The surface covered by the binder lay across one face of a nucleotidyltransferase domain-containing protein from Phaeodactylibacter. It centred on an exposed strand and the loop leading into it, flanked by helices and an acidic patch. The binder was a nanobody (VHH), numbered sequentially rather than by an antibody scheme. All structures and outcomes were predicted by computation, and none was tested experimentally.

Target sequence: MERVEFNGIPERVKAKVAEVDAEARVILFGSRARGDHKSDSDWDFLIITRQKVSPSIYNKIGALLYDIELDAEQIISYIIENEDTWHKYQESELYKYVKEEGIEVFVSKAA

Starting nanobody sequence: EVQLVESGGGVVQPGGSLRLSCVASRIPYGIYTMAWYRQTPGNQRDWLATISSRGFTRYADSVKGRFTVSRDNAKNTVYLQMNSLRPEDTALYYCRDNIFDYWGQGTLVTVSS

Computed backbone of the complex, before any changes:
Amino acid sequence: MERVEFNGIPERVKAKVAEVDAEARVILFGSRARGDHKSDSDWDFLIITRQKVSPSIYNKIGALLYDIELDAEQIISYIIENEDTWHKYQESELYKYVKEEGIEVFVSKAA
Amino acid sequence: EVQLVESGGGVVQPGGSLRLSCVASRIPYGIYTMAWYRQTPGNQRDWLATISSRGFTRYADSVKGRFTVSRDNAKNTVYLQMNSLRPEDTALYYCRDNIFDYWGQGTLVTVSS
């Protein structure tokens, strides 16, 4: 289990996504996952949900993540995919990026 | 298969204004985080502004206060309002999809007297 310590953004994103789908996976990718980001780089997430991907789920998750953007003053970029159909993108650049550099985000239990 | 088409470039006098548009297509659920860049010959593309899917924005210091990025998600369109234009703003302006790393073809802005 890997944890991103910078600002706690990934953990906050995971917690908010879990309010909509407790079993959703949240995967950080891009420069923040590689470690070659600049201070003004966005945070890129793939959200894999068990729910059907729809405008409704985008609106629910989007509103929650926007609150993080405002509070942290950080750009949060994301895409939502369904766990059953996401594997059909195995040849896509997104799938390749996530496989090569993705870090799955977990919320730690309180000590 | 995201396609981005910029428009709105042209020739304008110093101190003038232009509004650029970036229309995105083939997006199943709307546009994602989008950014504007510009490029002059022989140079790398310079980041100008970023707008998140729900409207949070960031700007490069060089354009802060003069440029405003906005979006209309119903039209899958992102805008760049450019005010108080200077000759050094002359460049080819691109929009970029920050998730899939797609770029548009660019639209030329020329600021000259």

Each mutant carried one replacement in the nanobody and was compared with the running best, initially the starting design.

The first mutant, p.Thr33Ser, altered a CDR1 threonine that lay against target Ile75 and Ser77 and hydrogen-bonded to the latter. It scored below the starting design. Serine kept that bond and added one to target Asp42, but lost the close packing, suggesting that the threonine methyl group mattered more than an extra polar contact.

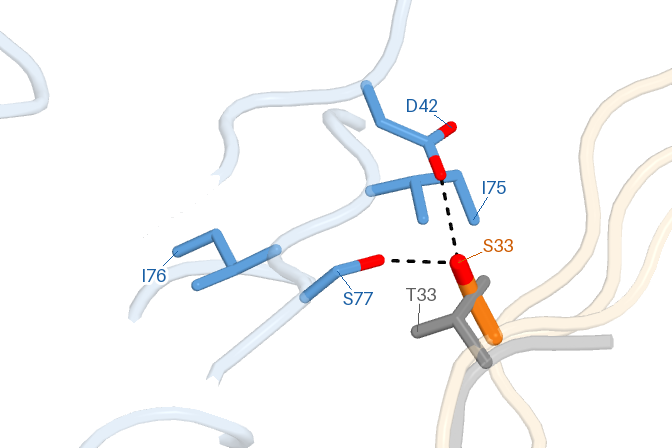
p.Thr33Ser is shown with target Asp42, Ile75 and Ser77, with the old side chain gray, the new one orange and target residues blue. Here and below, any dashes link polar atoms that lie close in one sampled model; only those that persist from model to model count as bonds in the text.

In CDR3, p.Phe100Ile replaced a ring that rested on target Ile79 and Leu94. Predicted binding was much weaker, and the nanobody could not be placed reliably. Isoleucine is also hydrophobic, but its branch next to the backbone may have suited this patch poorly.

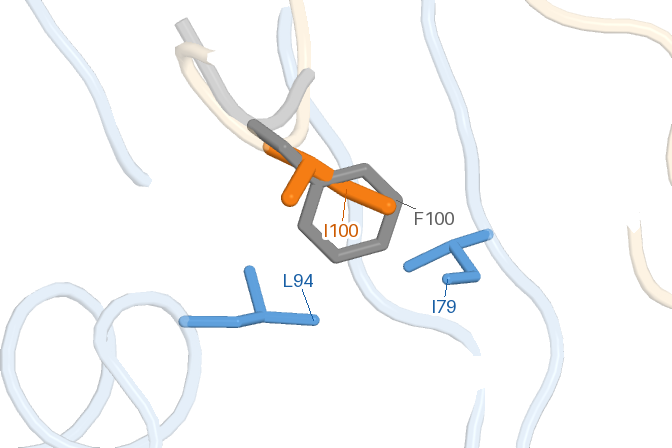
p.Phe100Ile is shown with target Ile79 and Leu94.

The neighbouring CDR3 residue, which contacted target Ser77 and Tyr78, was changed by p.Ile99Tyr. This gave a large predicted loss and no dependable model of the complex. The longer, rigid ring probably did not fit the space that isoleucine occupied.

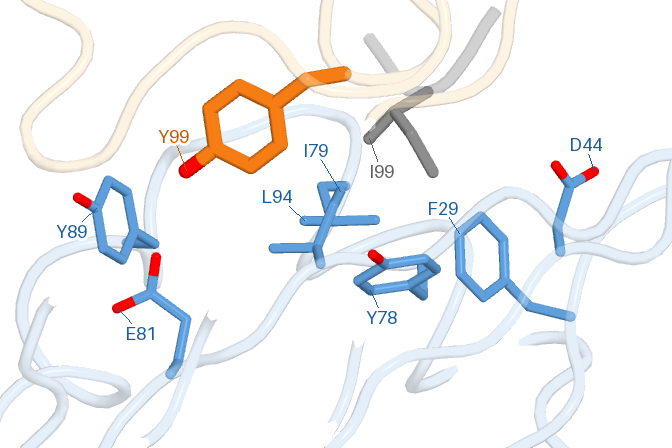
p.Ile99Tyr is shown among target residues including Phe29, Tyr78, Ile79 and Leu94.

With p.Thr33Tyr, an aromatic residue took the place of the threonine beside target Ile75 and Ser77. The replacement was predicted to be strongly deleterious. The binding orientation became uncertain, as might be expected if there was little room against the target strand.

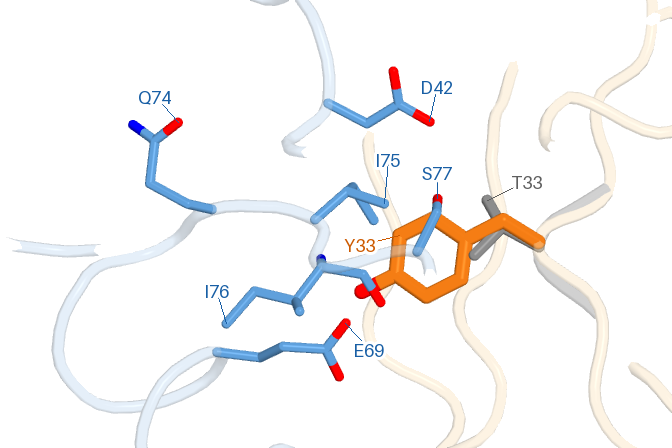
p.Thr33Tyr, overlaid on the earlier design's pose, is shown near target Asp42, Ile75 and Ser77.

The CDR2 replacement p.Phe56Leu removed a ring that spread over target Tyr66, Glu69, Leu70, Glu73, Gln74 and Ile75. The mutant scored above the starting design and became the running best. Leucine touched only Glu69 and Ile75, while binder Arg54 gained hydrogen bonds to the backbone of target Asn59 and Gly62. The smaller side chain may have let the loop settle more favourably against the helix.

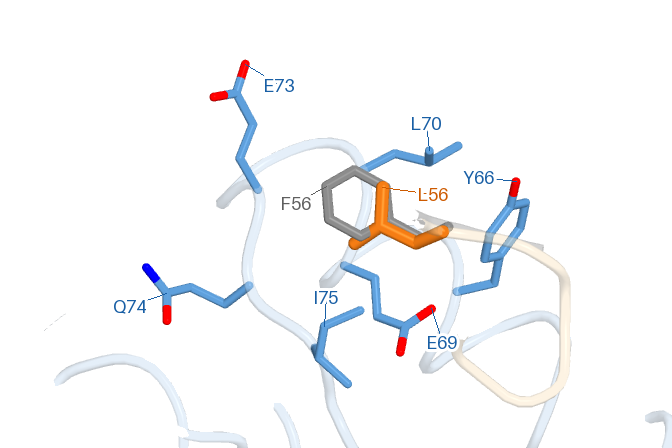
p.Phe56Leu is shown with target Tyr66, Glu69, Leu70, Glu73, Gln74 and Ile75.

Next, p.Tyr32Asn changed a CDR1 tyrosine that, in the running best, leaned on target Ile79. The predicted effect was positive, and the replacement was carried forward with Leu56. Asparagine lay against target Tyr78 and hydrogen-bonded to its backbone, and binder Arg54 gained a further bond to target Asn59. A short amide appeared well suited to the polar backbone groups of the strand.

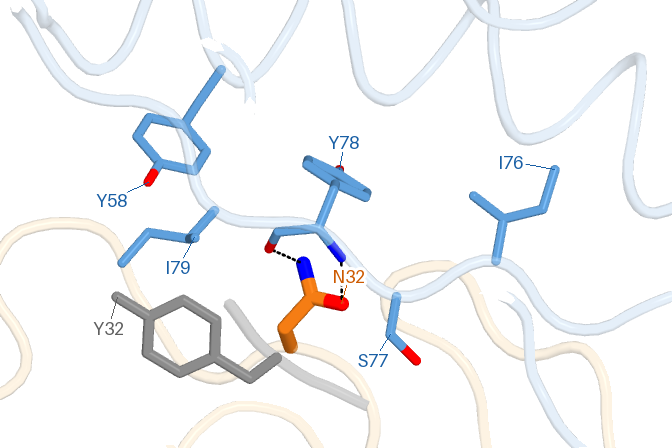
p.Tyr32Asn is shown with target Tyr58, Ser77, Tyr78 and Ile79.

Binder Tyr29 in CDR1, the site of p.Tyr29Glu, covered target Val53, Ser54, Pro55 and Tyr58 and hydrogen-bonded to the Val53 backbone. The mutant scored far below the running best and had no well-defined placement. A flexible, charged side chain was probably a poor substitute for a ring on this largely nonpolar patch.

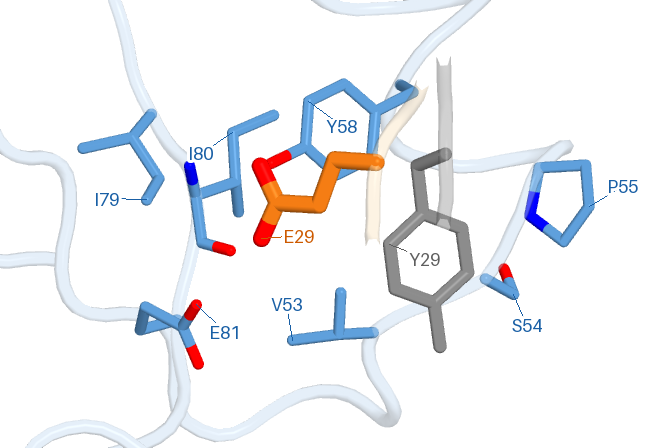
p.Tyr29Glu, overlaid on the earlier design's pose, is shown near target Val53, Ser54, Pro55 and Tyr58.

The replacement p.Asp101Arg reversed the charge of a CDR3 residue that had no consistent contact with the target. Predicted binding was stronger, and this mutant became the running best. Arginine formed a salt bridge with target Glu101 and lay against target Tyr97, while binder Arg58 gained side-chain contact with target Glu73. These interactions apparently outweighed any repulsion from nearby target Arg34.

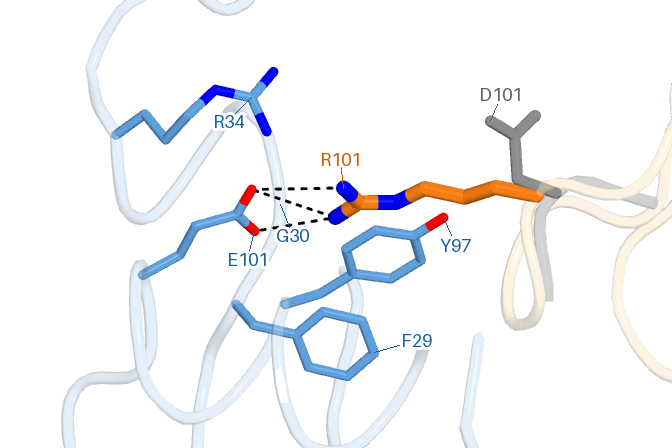
p.Asp101Arg is shown with target Arg34, Tyr97 and Glu101.

In p.Thr33Gly, the side chain that touched and hydrogen-bonded to target Ser77 was removed altogether. A predicted loss followed. Glycine only grazed Ser77, and the bond from binder Ser53 to target Tyr78 disappeared. New contacts from binder Arg58, Asn98 and Ile99 seemingly did not compensate. With the serine and tyrosine mutants, this pointed to a site closely matched to threonine.

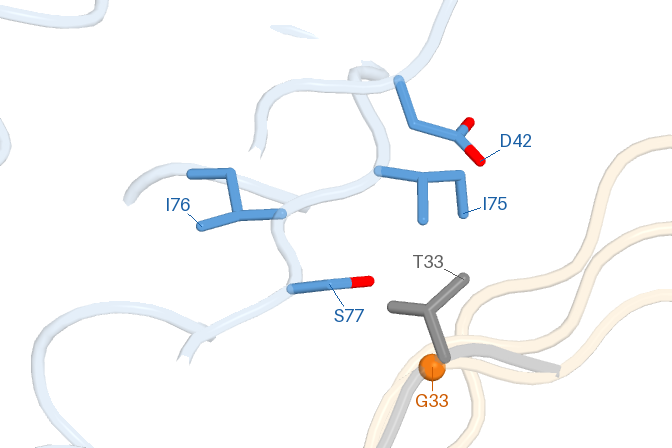
p.Thr33Gly is shown with target Asp42, Ile75 and Ser77.

Another mutant, p.Tyr29Asp, exchanged the ring lying across target Val53, Ser54, Pro55 and Tyr58 for a short acid. The predicted effect was strongly negative. Aspartate retained contact only with Tyr58 and lost the bond to the Val53 backbone. Like glutamate, it probably brought charge to a surface that favoured broad nonpolar cover.

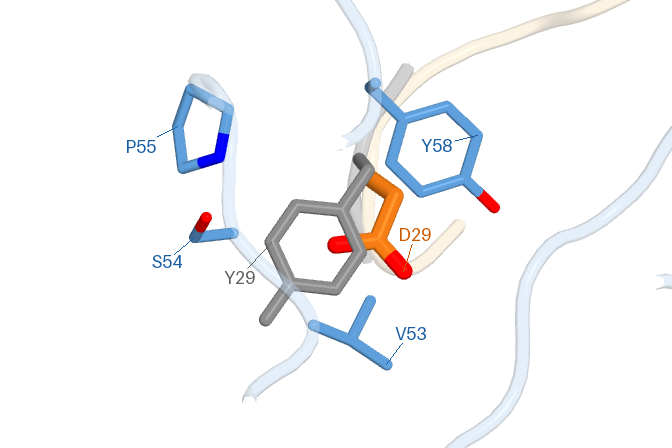
p.Tyr29Asp is shown with target Val53, Ser54, Pro55 and Tyr58.

CDR3 Asn98 hydrogen-bonded to target Asp42 before the replacement p.Asn98Phe. This mutant scored below the running best. Phenylalanine still touched Asp42 but could not donate a hydrogen bond, which likely left the carboxylate covered without a polar partner.

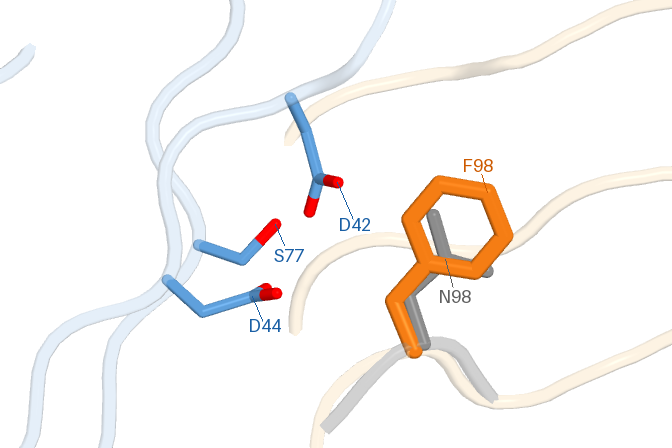
p.Asn98Phe is shown with target Asp42, Asp44 and Ser77.

With p.Asn32Asp, the amide that touched target Tyr78 and bonded to its backbone became a carboxylate of similar shape. Predicted binding was weaker. A backbone bond persisted, but the side chain's packing shifted to target Ser77, and binder Thr33 lost its own packing there. The negative charge may have been costly to bury against the strand.

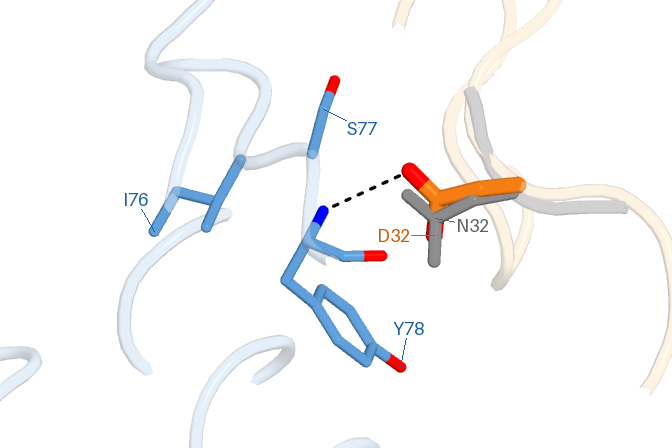
p.Asn32Asp is shown with target Ile76, Ser77 and Tyr78.

The replacement p.Tyr29Phe removed only the hydroxyl from the residue that bonded to the backbone of target Val53 and covered Val53, Ser54, Pro55 and Tyr58. It was predicted to be neutral, and tyrosine was retained. Phenylalanine lost the bond but covered the same residues, implying that the ring supplied most of this position's contribution. Binder Arg58 also lost its packing against target Glu73, with no evident cost.

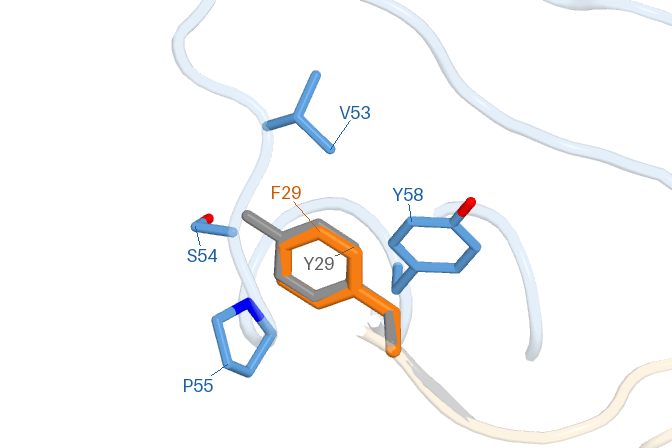
p.Tyr29Phe is shown with target Val53, Ser54, Pro55 and Tyr58.

In CDR2, p.Gly55Lys added a long basic side chain where glycine had only brushed target Tyr66. The outcome was a predicted loss. Lysine found no lasting partner, and the contacts offered little explanation. Glycine may have allowed a loop conformation that was less accessible to lysine.

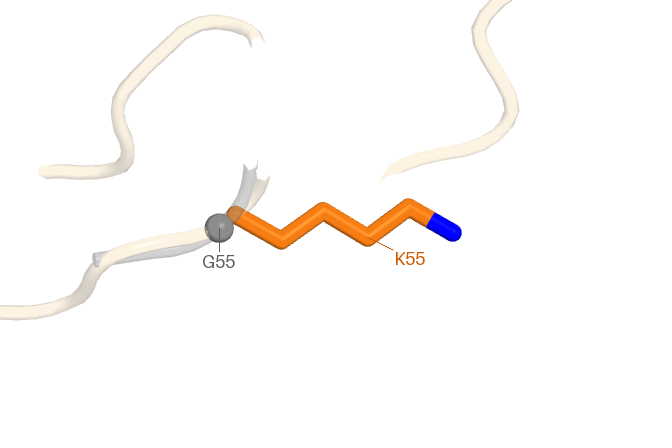
p.Gly55Lys is shown alone, with no target residue close enough to be drawn.

The mutant p.Ser52Phe replaced a CDR2 serine that hydrogen-bonded to target Glu69 and touched target Ile75. It scored far below the running best, and the arrangement of the complex was left uncertain. The ring could not reproduce the hydrogen bond and was probably too bulky for the site.

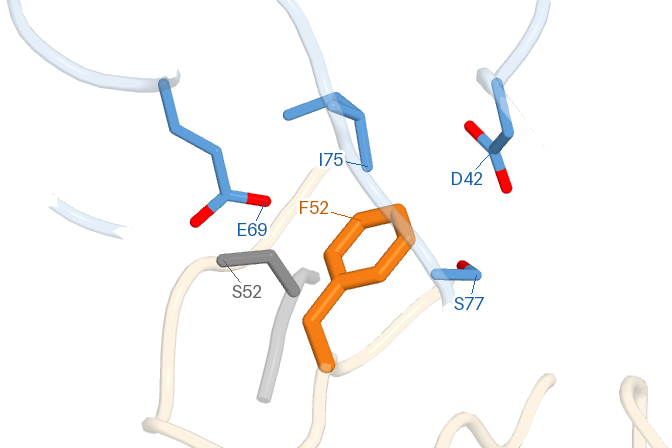
p.Ser52Phe is shown with target Asp42, Glu69, Ile75 and Ser77.

In p.Phe100Leu, the ring on target Ile79 and Leu94 gave way to an aliphatic side chain. Predicted binding was essentially unchanged, and phenylalanine stayed in the running best. Leucine reached both residues, so aromaticity seemed unnecessary. Unlike isoleucine, leucine branches at the same carbon as phenylalanine, which may explain why it was tolerated.

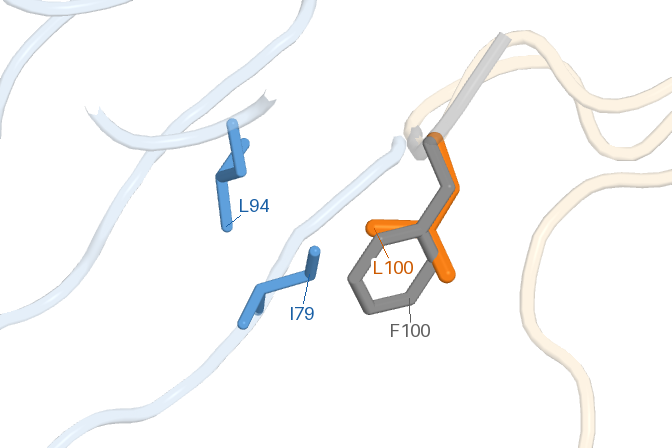
p.Phe100Leu is shown with target Ile79 and Leu94.

The replacement p.Asn32Arg put a long, positively charged residue in place of the amide bonded to the backbone of target Tyr78. It was predicted to be deleterious. Arginine hydrogen-bonded to target Tyr58 and touched target Ile79, but gave up the backbone bond. Taken with tyrosine and aspartate, this suggested a preference for a short, uncharged polar group.

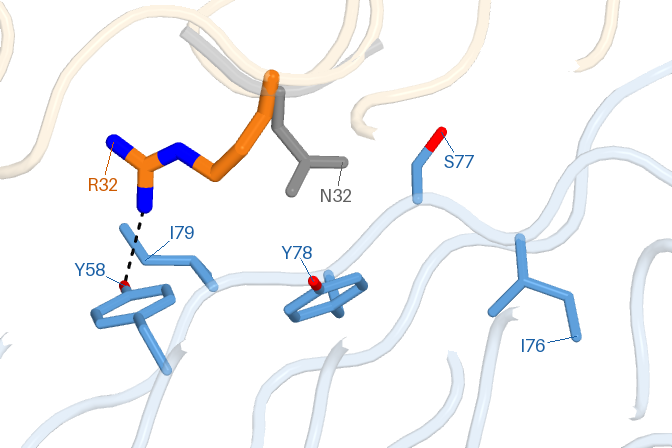
p.Asn32Arg is shown with target Tyr58, Tyr78 and Ile79.

The mutant p.Phe100Val shortened the side chain resting on target Ile79 and Leu94. The predicted effect was negative. Valine lost Ile79 and made only marginal contact with target Leu94 and Tyr97, probably for lack of reach. Both residues branched next to the backbone thus fared poorly here, although the contacts did not explain why isoleucine had incurred the larger loss.

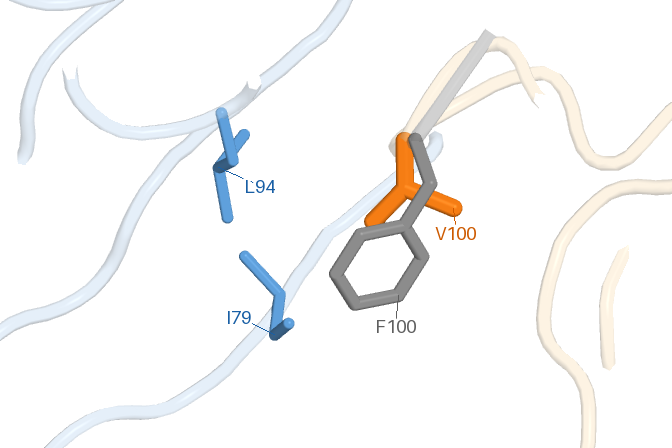
p.Phe100Val is shown with target Ile79 and Leu94.

The best design overall combined p.Tyr32Asn, p.Phe56Leu and p.Asp101Arg. It scored far above the starting design, and its interface was predicted with confidence.

Final nanobody sequence: EVQLVESGGGVVQPGGSLRLSCVASRIPYGINTMAWYRQTPGNQRDWLATISSRGLTRYADSVKGRFTVSRDNAKNTVYLQMNSLRPEDTALYYCRDNIFRYWGQGTLVTVSS

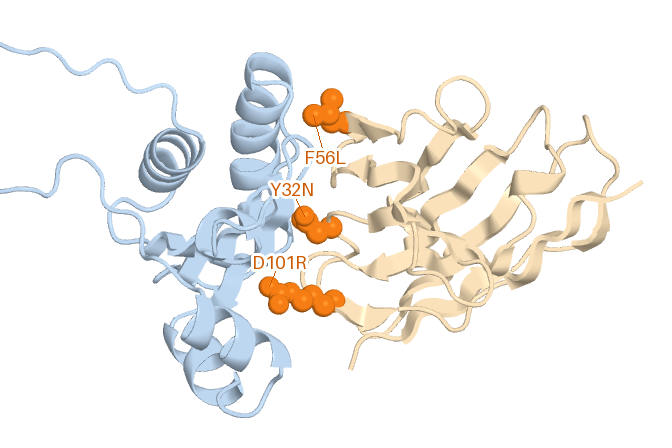
The whole final complex is shown with the target pale blue, the binder pale orange and the side chains that differ from the start as orange spheres.

Along the target's central strand, the predictions favoured small, uncharged polar residues: binder Asn32 at the Tyr78 backbone and binder Thr33 at Ser77. Nearby, binder Ser52 and Asn98 supplied hydrogen bonds to target Glu69 and Asp42. Nonpolar cover was favoured on either side, from an aromatic ring at binder position 29 over target Val53 to Tyr58, and from phenylalanine or leucine at binder position 100 against target Ile79 and Leu94. Leucine was preferred to phenylalanine at binder position 56, accompanied by bonds from binder Arg54 to the target helix, and arginine at binder position 101 suited target Tyr97 and Glu101.

The predictions disfavoured large rings at binder positions 33, 52, 98 and 99, acids at 29, either charge at 32, and isoleucine or valine at 100. They also argued against trimming Thr33 or putting lysine in place of Gly55.